# Designing a nanobody against a TlpA family protein disulfide reductase

The surface this nanobody covers is a patch of loops and neighbouring helix residues on a TlpA family protein disulfide reductase from Chitinophagaceae. It includes two tryptophans, a proline and several charged or polar side chains.

Target sequence: MKQLLFAGLLLLAANTLVQAQPKKGEQAPDISIPNAQGKTVKLSSLKGKVVLIDFWASWCGPCRKAMPGLRTNYAAFKAKGFEIYGVSLDENKNAWKKAVAADQITWIQVNEPGGWESHTARAWNIEQLPSAFLLDKQGKIVATDPTEAQLKALLQTMLP

Starting nanobody sequence: EVQLVESGGGLVKPGGSLRLSCAASGFDLGGYAMAWFRQAPGKEREFVSKIIGPDKKYYADSVKGRFTISRDNAKNSLYLQMNSLRAEDTAVYYCARLKGLRSNTADIWGQGTLVTVSS

In silico complex, binder last:
């Protein structure tokens, strides 16, 4: 006797939630956008390093005030395998470049059109600036929005 | 200390114009999403307009085309130009700093300035 089993394999692709911000423990989505010279710099190209992704903008006062602490940690840990992947939400590229110079930013800087409505800002669900994500050497998110002291402590542990 | 101080409210006839100002102190307003809210007598406080960065401006449908938000970072000030005023625009107007770029929730409020639109 054959019974017809309707095993309903419900492949529901309907997401009523727009997007979730990448979370601690997840593999970071890749970012593939140009630097100030128009050369694409992929986030995935930094695997093997501990990476801080720093979403910021030149017009963001708290972002600008955080730059001295980022410079201190970058100087201390770059040679040990630390990189900062700065993602600017500036729509005015001249304002972006001027702020990079004024704040003495020497790490990777990338920017794409659309500012906070850019593909990357929407895909990462950036709700405030600054927003930061610390990645291990395999590109897994290990912290979000660390303070300067928390970042230092994590880098000391991850890059002995 | 962080403060927002509104000014420019007053009595105006229907069809008239007013310009509200908001002076910020204790922070650089250009680094934040900034907004105007209003509260009419007997009603809940409602969103009027916000500005993000130098040029991204948003308006409630009820004021779109009549009100213009702007900022002057050198004066650390936020403005609301209100044209073609109607009786239903009568409210206390509040300057606000928003918690985030996509949020209409404030973390800092001014004390408000009264706008009365009456014949």

Residues are numbered sequentially along each chain, not by an antibody numbering scheme. All structures and binding outcomes here are computed predictions, and none has been measured. Each trial mutates the current lead, meaning the best design so far, and is compared with it.

## Trial 1

Binder G31, in CDR1, only grazes target C60 and P62. What does G31V do?

The predicted effect is negative, and the starting design remains the current lead. The variant cannot be placed reliably on the target, so its contacts are unknown. Valine's branched side chain may be too bulky for this spot.

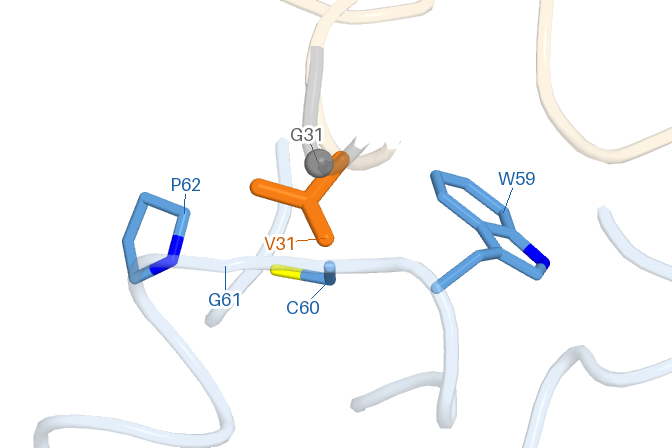
G31V is laid onto the earlier design's pose, with the old side chain in gray, the new one in orange and target W59, C60, G61 and P62 in blue. Each close-up shows one of several predicted models, with close polar atoms joined by dashes; the text goes by what most predictions agree on, which may be fewer bonds.

## Trial 2

Binder G30 in CDR1 brushes target W59, while I52 in CDR2 rests against target W116. How do G30S and I52V fare together?

The variant is more likely to bind, by the model, and becomes the current lead. S30 forms a hydrogen bond to the backbone of target G61, and V52 keeps the contact with W116. Elsewhere, binder G31 gains a backbone-to-backbone hydrogen bond with target L129, and binder Y58 gains a hydrogen bond to target E117. The serine hydroxyl may anchor CDR1, but this trial cannot divide the credit between the mutations.

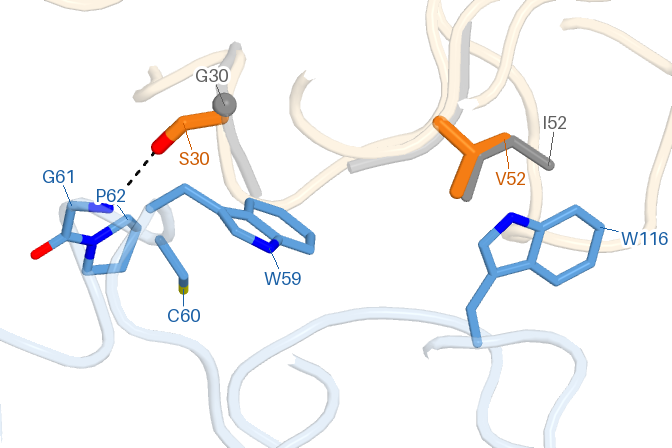
G30S and I52V are shown near target W59, G61 and W116, with the old binder laid onto the new pose.

## Trial 3

Binder G53, in CDR2, makes only glancing contact with target W59. What happens with G53F?

The mutation is predicted to be severely damaging and is dropped. No dependable bound structure emerges. An aromatic ring could in principle stack on tryptophan, but here it may lack room, or the loop may need a backbone shape that glycine adopts most easily.

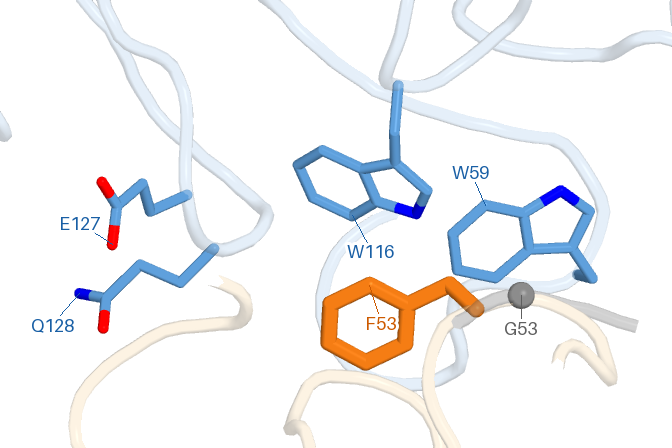
G53F is shown with target W59, W116, E127 and Q128.

## Trial 4

The backbone of binder G31 bonds to that of target L129. Binder R102, in CDR3, hydrogen-bonds to the backbones of target W116 and A121 and lies against W116 and the similarly charged R122. What is the effect of G31A with R102L?

By the model, this variant is far less likely to bind, so the current lead stands. It has no reliable placement on the target. Leucine removes a possible charge repulsion but cannot make arginine's side-chain hydrogen bonds. That loss is a plausible cause, although the trial isolates neither mutation.

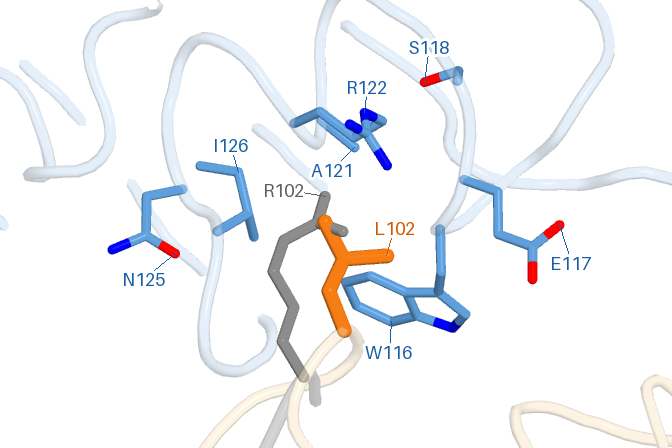
R102L is shown with target W116, A121, R122 and their neighbours.

## Trial 5

Binder K56, in CDR2, lies against target E91 and forms a salt bridge with it. How does K56N compare?

It is predicted to be tolerated, with no clear gain, and the current lead keeps lysine. N56 hydrogen-bonds to E91 and touches target W116. These contacts may compensate for the salt bridge, suggesting that a positive charge is not essential here.

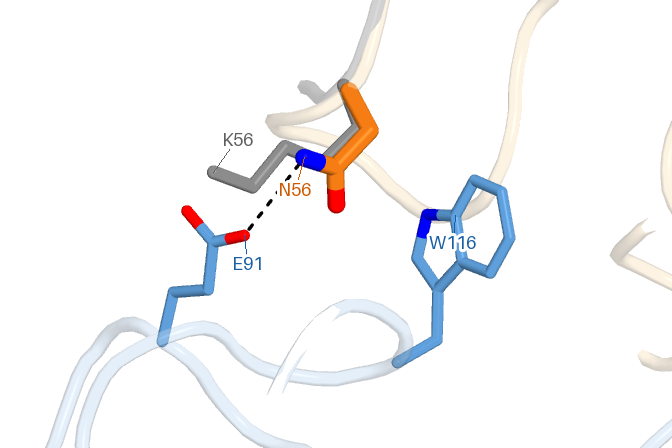
K56N is shown with target E91 and W116, with the old binder laid onto the new pose.

## Trial 6

Binder S30 hydrogen-bonds to the backbone of target G61. What follows from S30Y?

The model makes binding less likely, and serine stays. Y30 only skims target W59 and G61, without the backbone bond, and binder Y58 loses its bond to target E117. Tyrosine also has a hydroxyl, but its ring probably holds that group too far out to serve the same purpose.

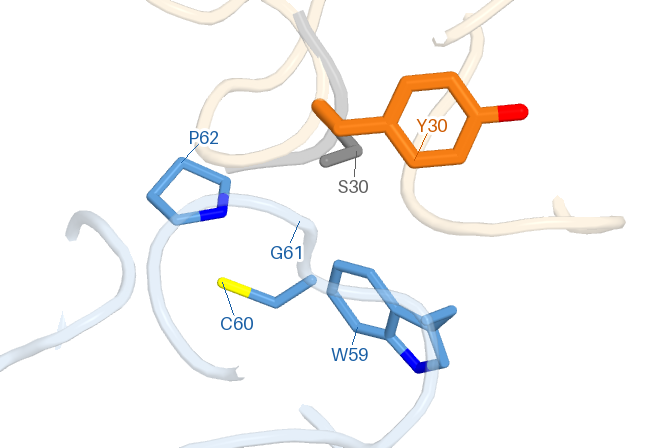
S30Y is shown with target W59, C60, G61 and P62.

## Trial 7

In CDR2, binder P54 sits against target W59, while binder Y58 rests on target W116 and hydrogen-bonds to E117. What do P54T and Y58L do together?

Their predicted effect is negative, and neither is kept. T54 hardly reaches W59, and L58 has no consistent contact with the target. Binder R102 also trades its bond to the backbone of target A121 for one to N125. Packing thins at both tryptophans, so either mutation or both could be responsible.

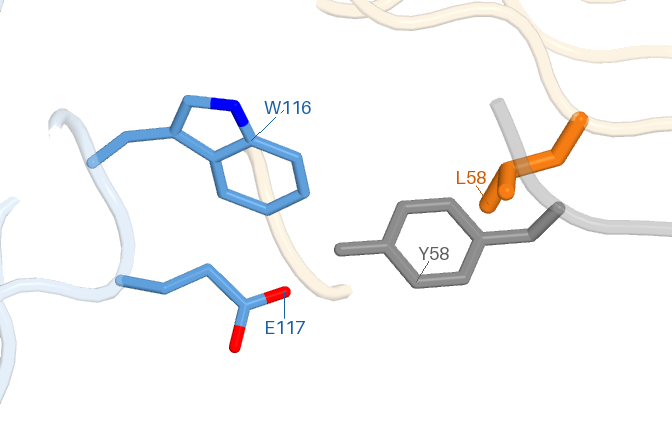
Y58L is shown with target W116 and E117.

## Trial 8

Binder R102 bonds to the backbones of target W116 and A121 while lying against W116 and the positive R122. How does the uncharged replacement R102M fare?

It is predicted to be damaging, so arginine remains. M102 still touches W116 but makes no hydrogen bonds, and neighbouring binder L101 loses its packing against target E127 and Q128. Arginine's bonds to the target backbone appear to be worth more than any relief from charge repulsion.

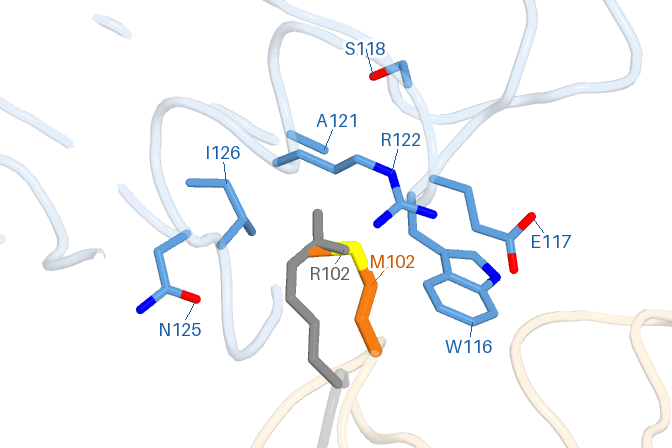
R102M is shown with target W116, A121, R122 and their neighbours.

## Trial 9

The hydroxyl of binder S30 bonds to the backbone of target G61. What does S30V change?

The variant is less likely to bind, by the model, and is set aside. V30 settles against target W59, but the G61 bond disappears, as does the bond between binder Y58 and target E117. Together with S30Y, this suggests that the position suits a short polar side chain that can reach the target backbone.

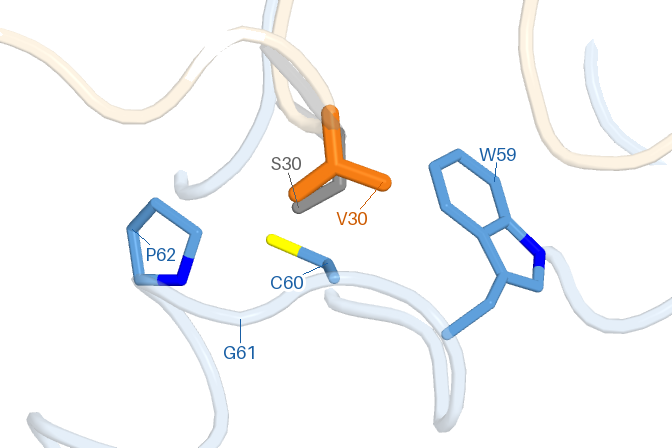
S30V is shown with target W59, C60, G61 and P62.

## Trial 10

Binder Y32, in CDR1, lightly touches target Q128. What comes of Y32F?

The predicted effect is neutral, and the current lead retains tyrosine. F32 makes the same faint contact with Q128. The hydroxyl that distinguishes the two residues therefore seems to contribute little in this design.

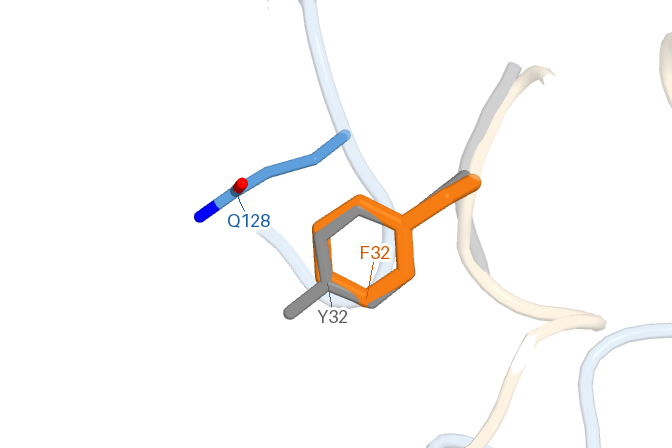
Y32F is shown with target Q128.

## Trial 11

Binder P54 rests on target W59. Binder L101, in CDR3, nestles among target W116, I126, E127 and Q128, and its backbone bonds to that of E127. How does the design respond to P54W with L101N?

The predicted effect is strongly negative, and both mutations are discarded. The model finds no trustworthy arrangement for the complex. Tryptophan may crowd W59, and polar asparagine may be a poor substitute for leucine's nonpolar packing, but their effects cannot be separated here.

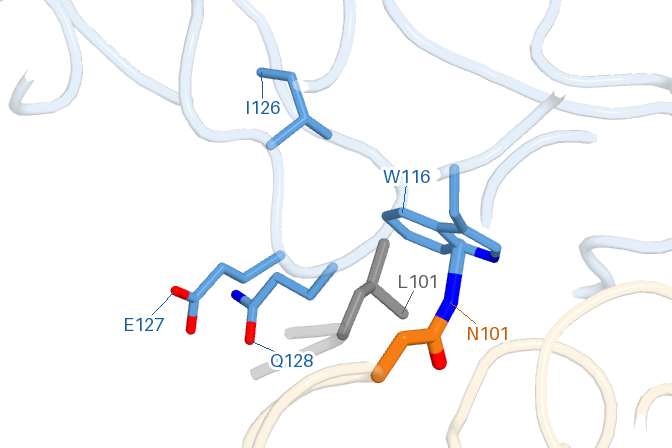
L101N is shown with target W116, I126, E127 and Q128.

## Trial 12

Binder L101 fits against target W116, I126, E127 and Q128. What does L101D do on its own?

It makes the nanobody far less likely to bind, by the model, and is not kept. With no reliable bound structure, the explanation rests on chemistry. Aspartate offers much less nonpolar surface to W116, is costly to remove from water and would probably bring a negative charge close to E127.

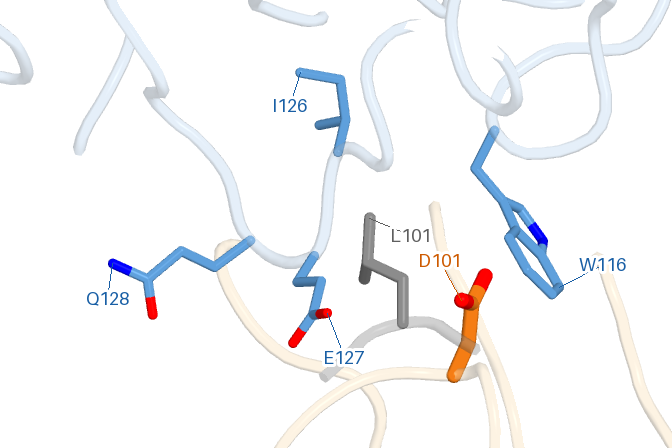
L101D is laid onto the earlier design's pose beside target W116, I126, E127 and Q128.

## Trial 13

Binder S30 bonds to the backbone of target G61, and binder K56 forms a salt bridge with target E91. What results from S30W with K56L?

The pair is predicted to be highly damaging, leaving the current lead unchanged. The variant's position on the target is unresolved. Tryptophan is probably too large to reproduce serine's bond, and leucine, unlike asparagine, offers E91 no polar partner. How much each matters is unknown.

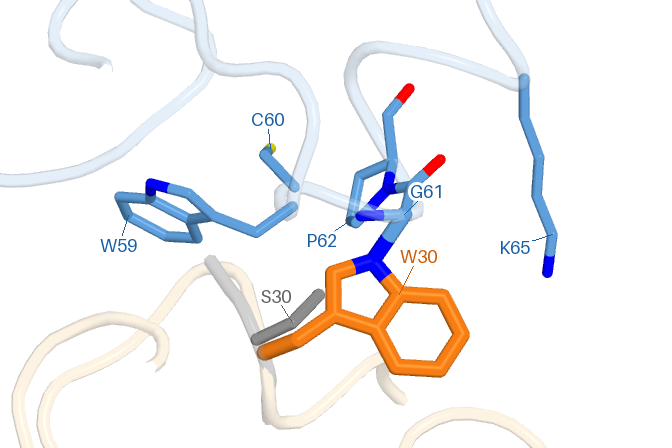
S30W is shown with target W59, C60, G61, P62 and K65.

## Trial 14

Binder L101 contacts target W116, I126, E127 and Q128 and shares a backbone-to-backbone bond with E127. How does L101Y fare?

The mutation is predicted to be advantageous and joins the current lead. Y101 keeps the contacts with W116, E127 and Q128 and lies against target L129 in place of I126. Its backbone retains the bond to E127 and adds another to that residue, while its hydroxyl bonds to the backbone of L129. Binder R102 now touches E127 as well. Tyrosine probably suits this site because its ring preserves nonpolar packing while its tip reaches a polar partner.

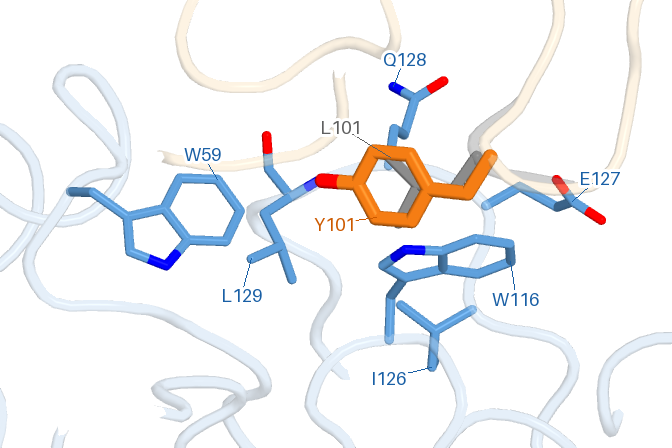
L101Y is shown with target W59, W116, I126, E127, Q128 and L129.

## Trial 15

Binder G31 shares a backbone-to-backbone hydrogen bond with target L129. What is the effect of G31Y?

By the model, binding becomes far less likely, and the mutation is dropped. No convincing bound arrangement is found. As with valine, the likely problem is bulk, since a large ring may not fit between CDR1 and the target around P62 and L129.

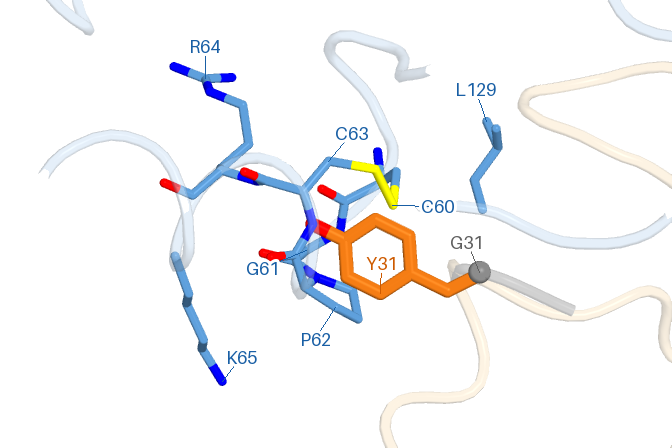
G31Y is laid onto the earlier design's pose beside target C60 through K65 and L129.

## Trial 16

In the current lead, binder Y58 rests on target W116 and hydrogen-bonds to both W116 and E117. What happens with Y58V?

The predicted effect is negative, so tyrosine stays. V58 has no lasting contact with the target. Binder K56 also loses its salt bridge with target E91, and binder R102 loses its packing against W116. Like leucine earlier, valine seems to lack the reach and the hydroxyl that this position uses.

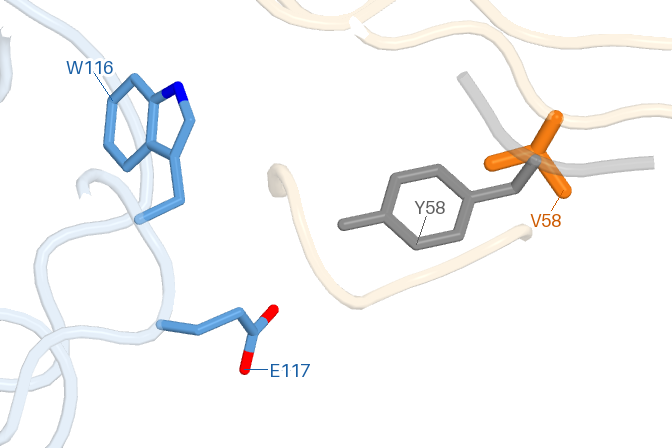
Y58V is shown with target W116 and E117.

## Trial 17

Binder G53 lies just within reach of target W59. What does G53R do?

It is predicted to be severely damaging and is not carried forward. The complex cannot be modelled with confidence. Arginine and phenylalanine differ greatly in chemistry yet fare alike, which points to limited space or a need for glycine's backbone freedom.

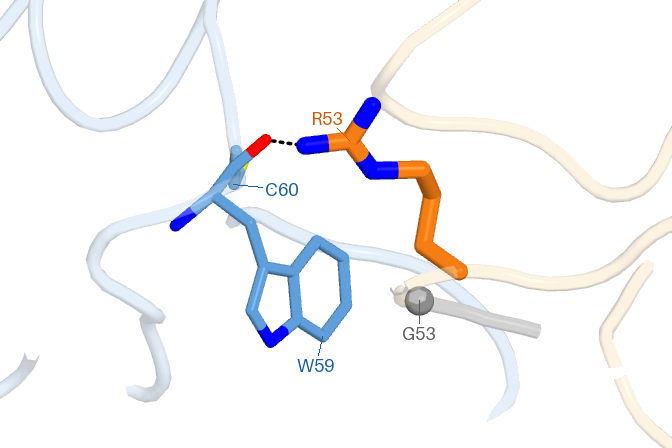
G53R is shown with target W59 and C60.

## Trial 18

Binder G31 meets target L129 through a hydrogen bond between their backbones. How does G31A fare alone?

The predicted effect is positive, and the variant becomes the current lead. A31 sits against target P62, and its backbone bonds to Q128 in place of L129. Binder Y32 now rests against Q128 too. A methyl group seems to fill a space too small for valine or tyrosine. This casts suspicion on R102L in trial 4, although that design also lacks Y101.

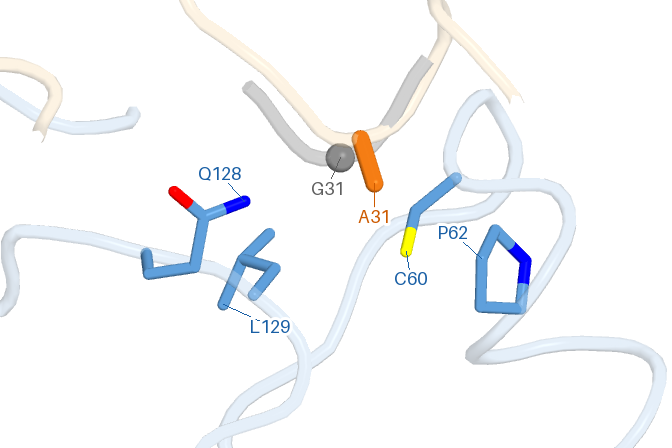
G31A is shown with target C60, P62, Q128 and L129.

## The final design and what the target favors

The best design carries G30S, G31A, I52V and L101Y. By the model, it is far more likely to bind than the starting nanobody, and its interface is predicted with confidence.

Final nanobody sequence: EVQLVESGGGLVKPGGSLRLSCAASGFDLSAYAMAWFRQAPGKEREFVSKIVGPDKKYYADSVKGRFTISRDNAKNSLYLQMNSLRAEDTAVYYCARLKGYRSNTADIWGQGTLVTVSS

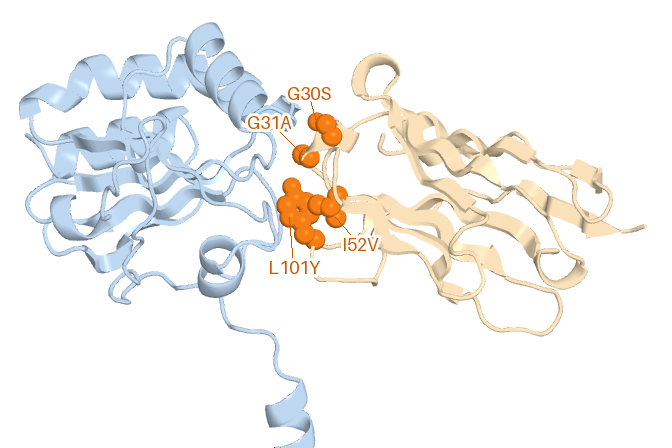
The whole final complex is shown with the target in pale blue, the binder in pale orange and the side chains that differ from the start as orange spheres.

The predictions favor a binder that surrounds target W116 and makes hydrogen bonds to the target backbone. In CDR3, they favor tyrosine at 101, which combines ring packing with a bond to target L129, and arginine at 102, which bonds to backbone groups despite the nearby target R122. Aspartate at 101 and a nonpolar residue at 102 are choices to avoid.

In CDR2, the favored design has tyrosine at 58 to reach target W116 and E117, where shorter aliphatic side chains lose contact. Position 56 accepts lysine or asparagine as a polar partner for target E91. Binder V52 and P54 supply compact packing against target W116 and W59, respectively, though neither position is tested alone. Position 53 is best left as glycine, since both large replacements are predicted to be severely damaging.

In CDR1, the predictions favor small, closely fitted side chains: serine at 30 to bond to the backbone of target G61, and alanine at 31 to meet target P62. Position 32 tolerates either tyrosine or phenylalanine where tested, but extra bulk at 30 or 31 is predicted to make binding less likely.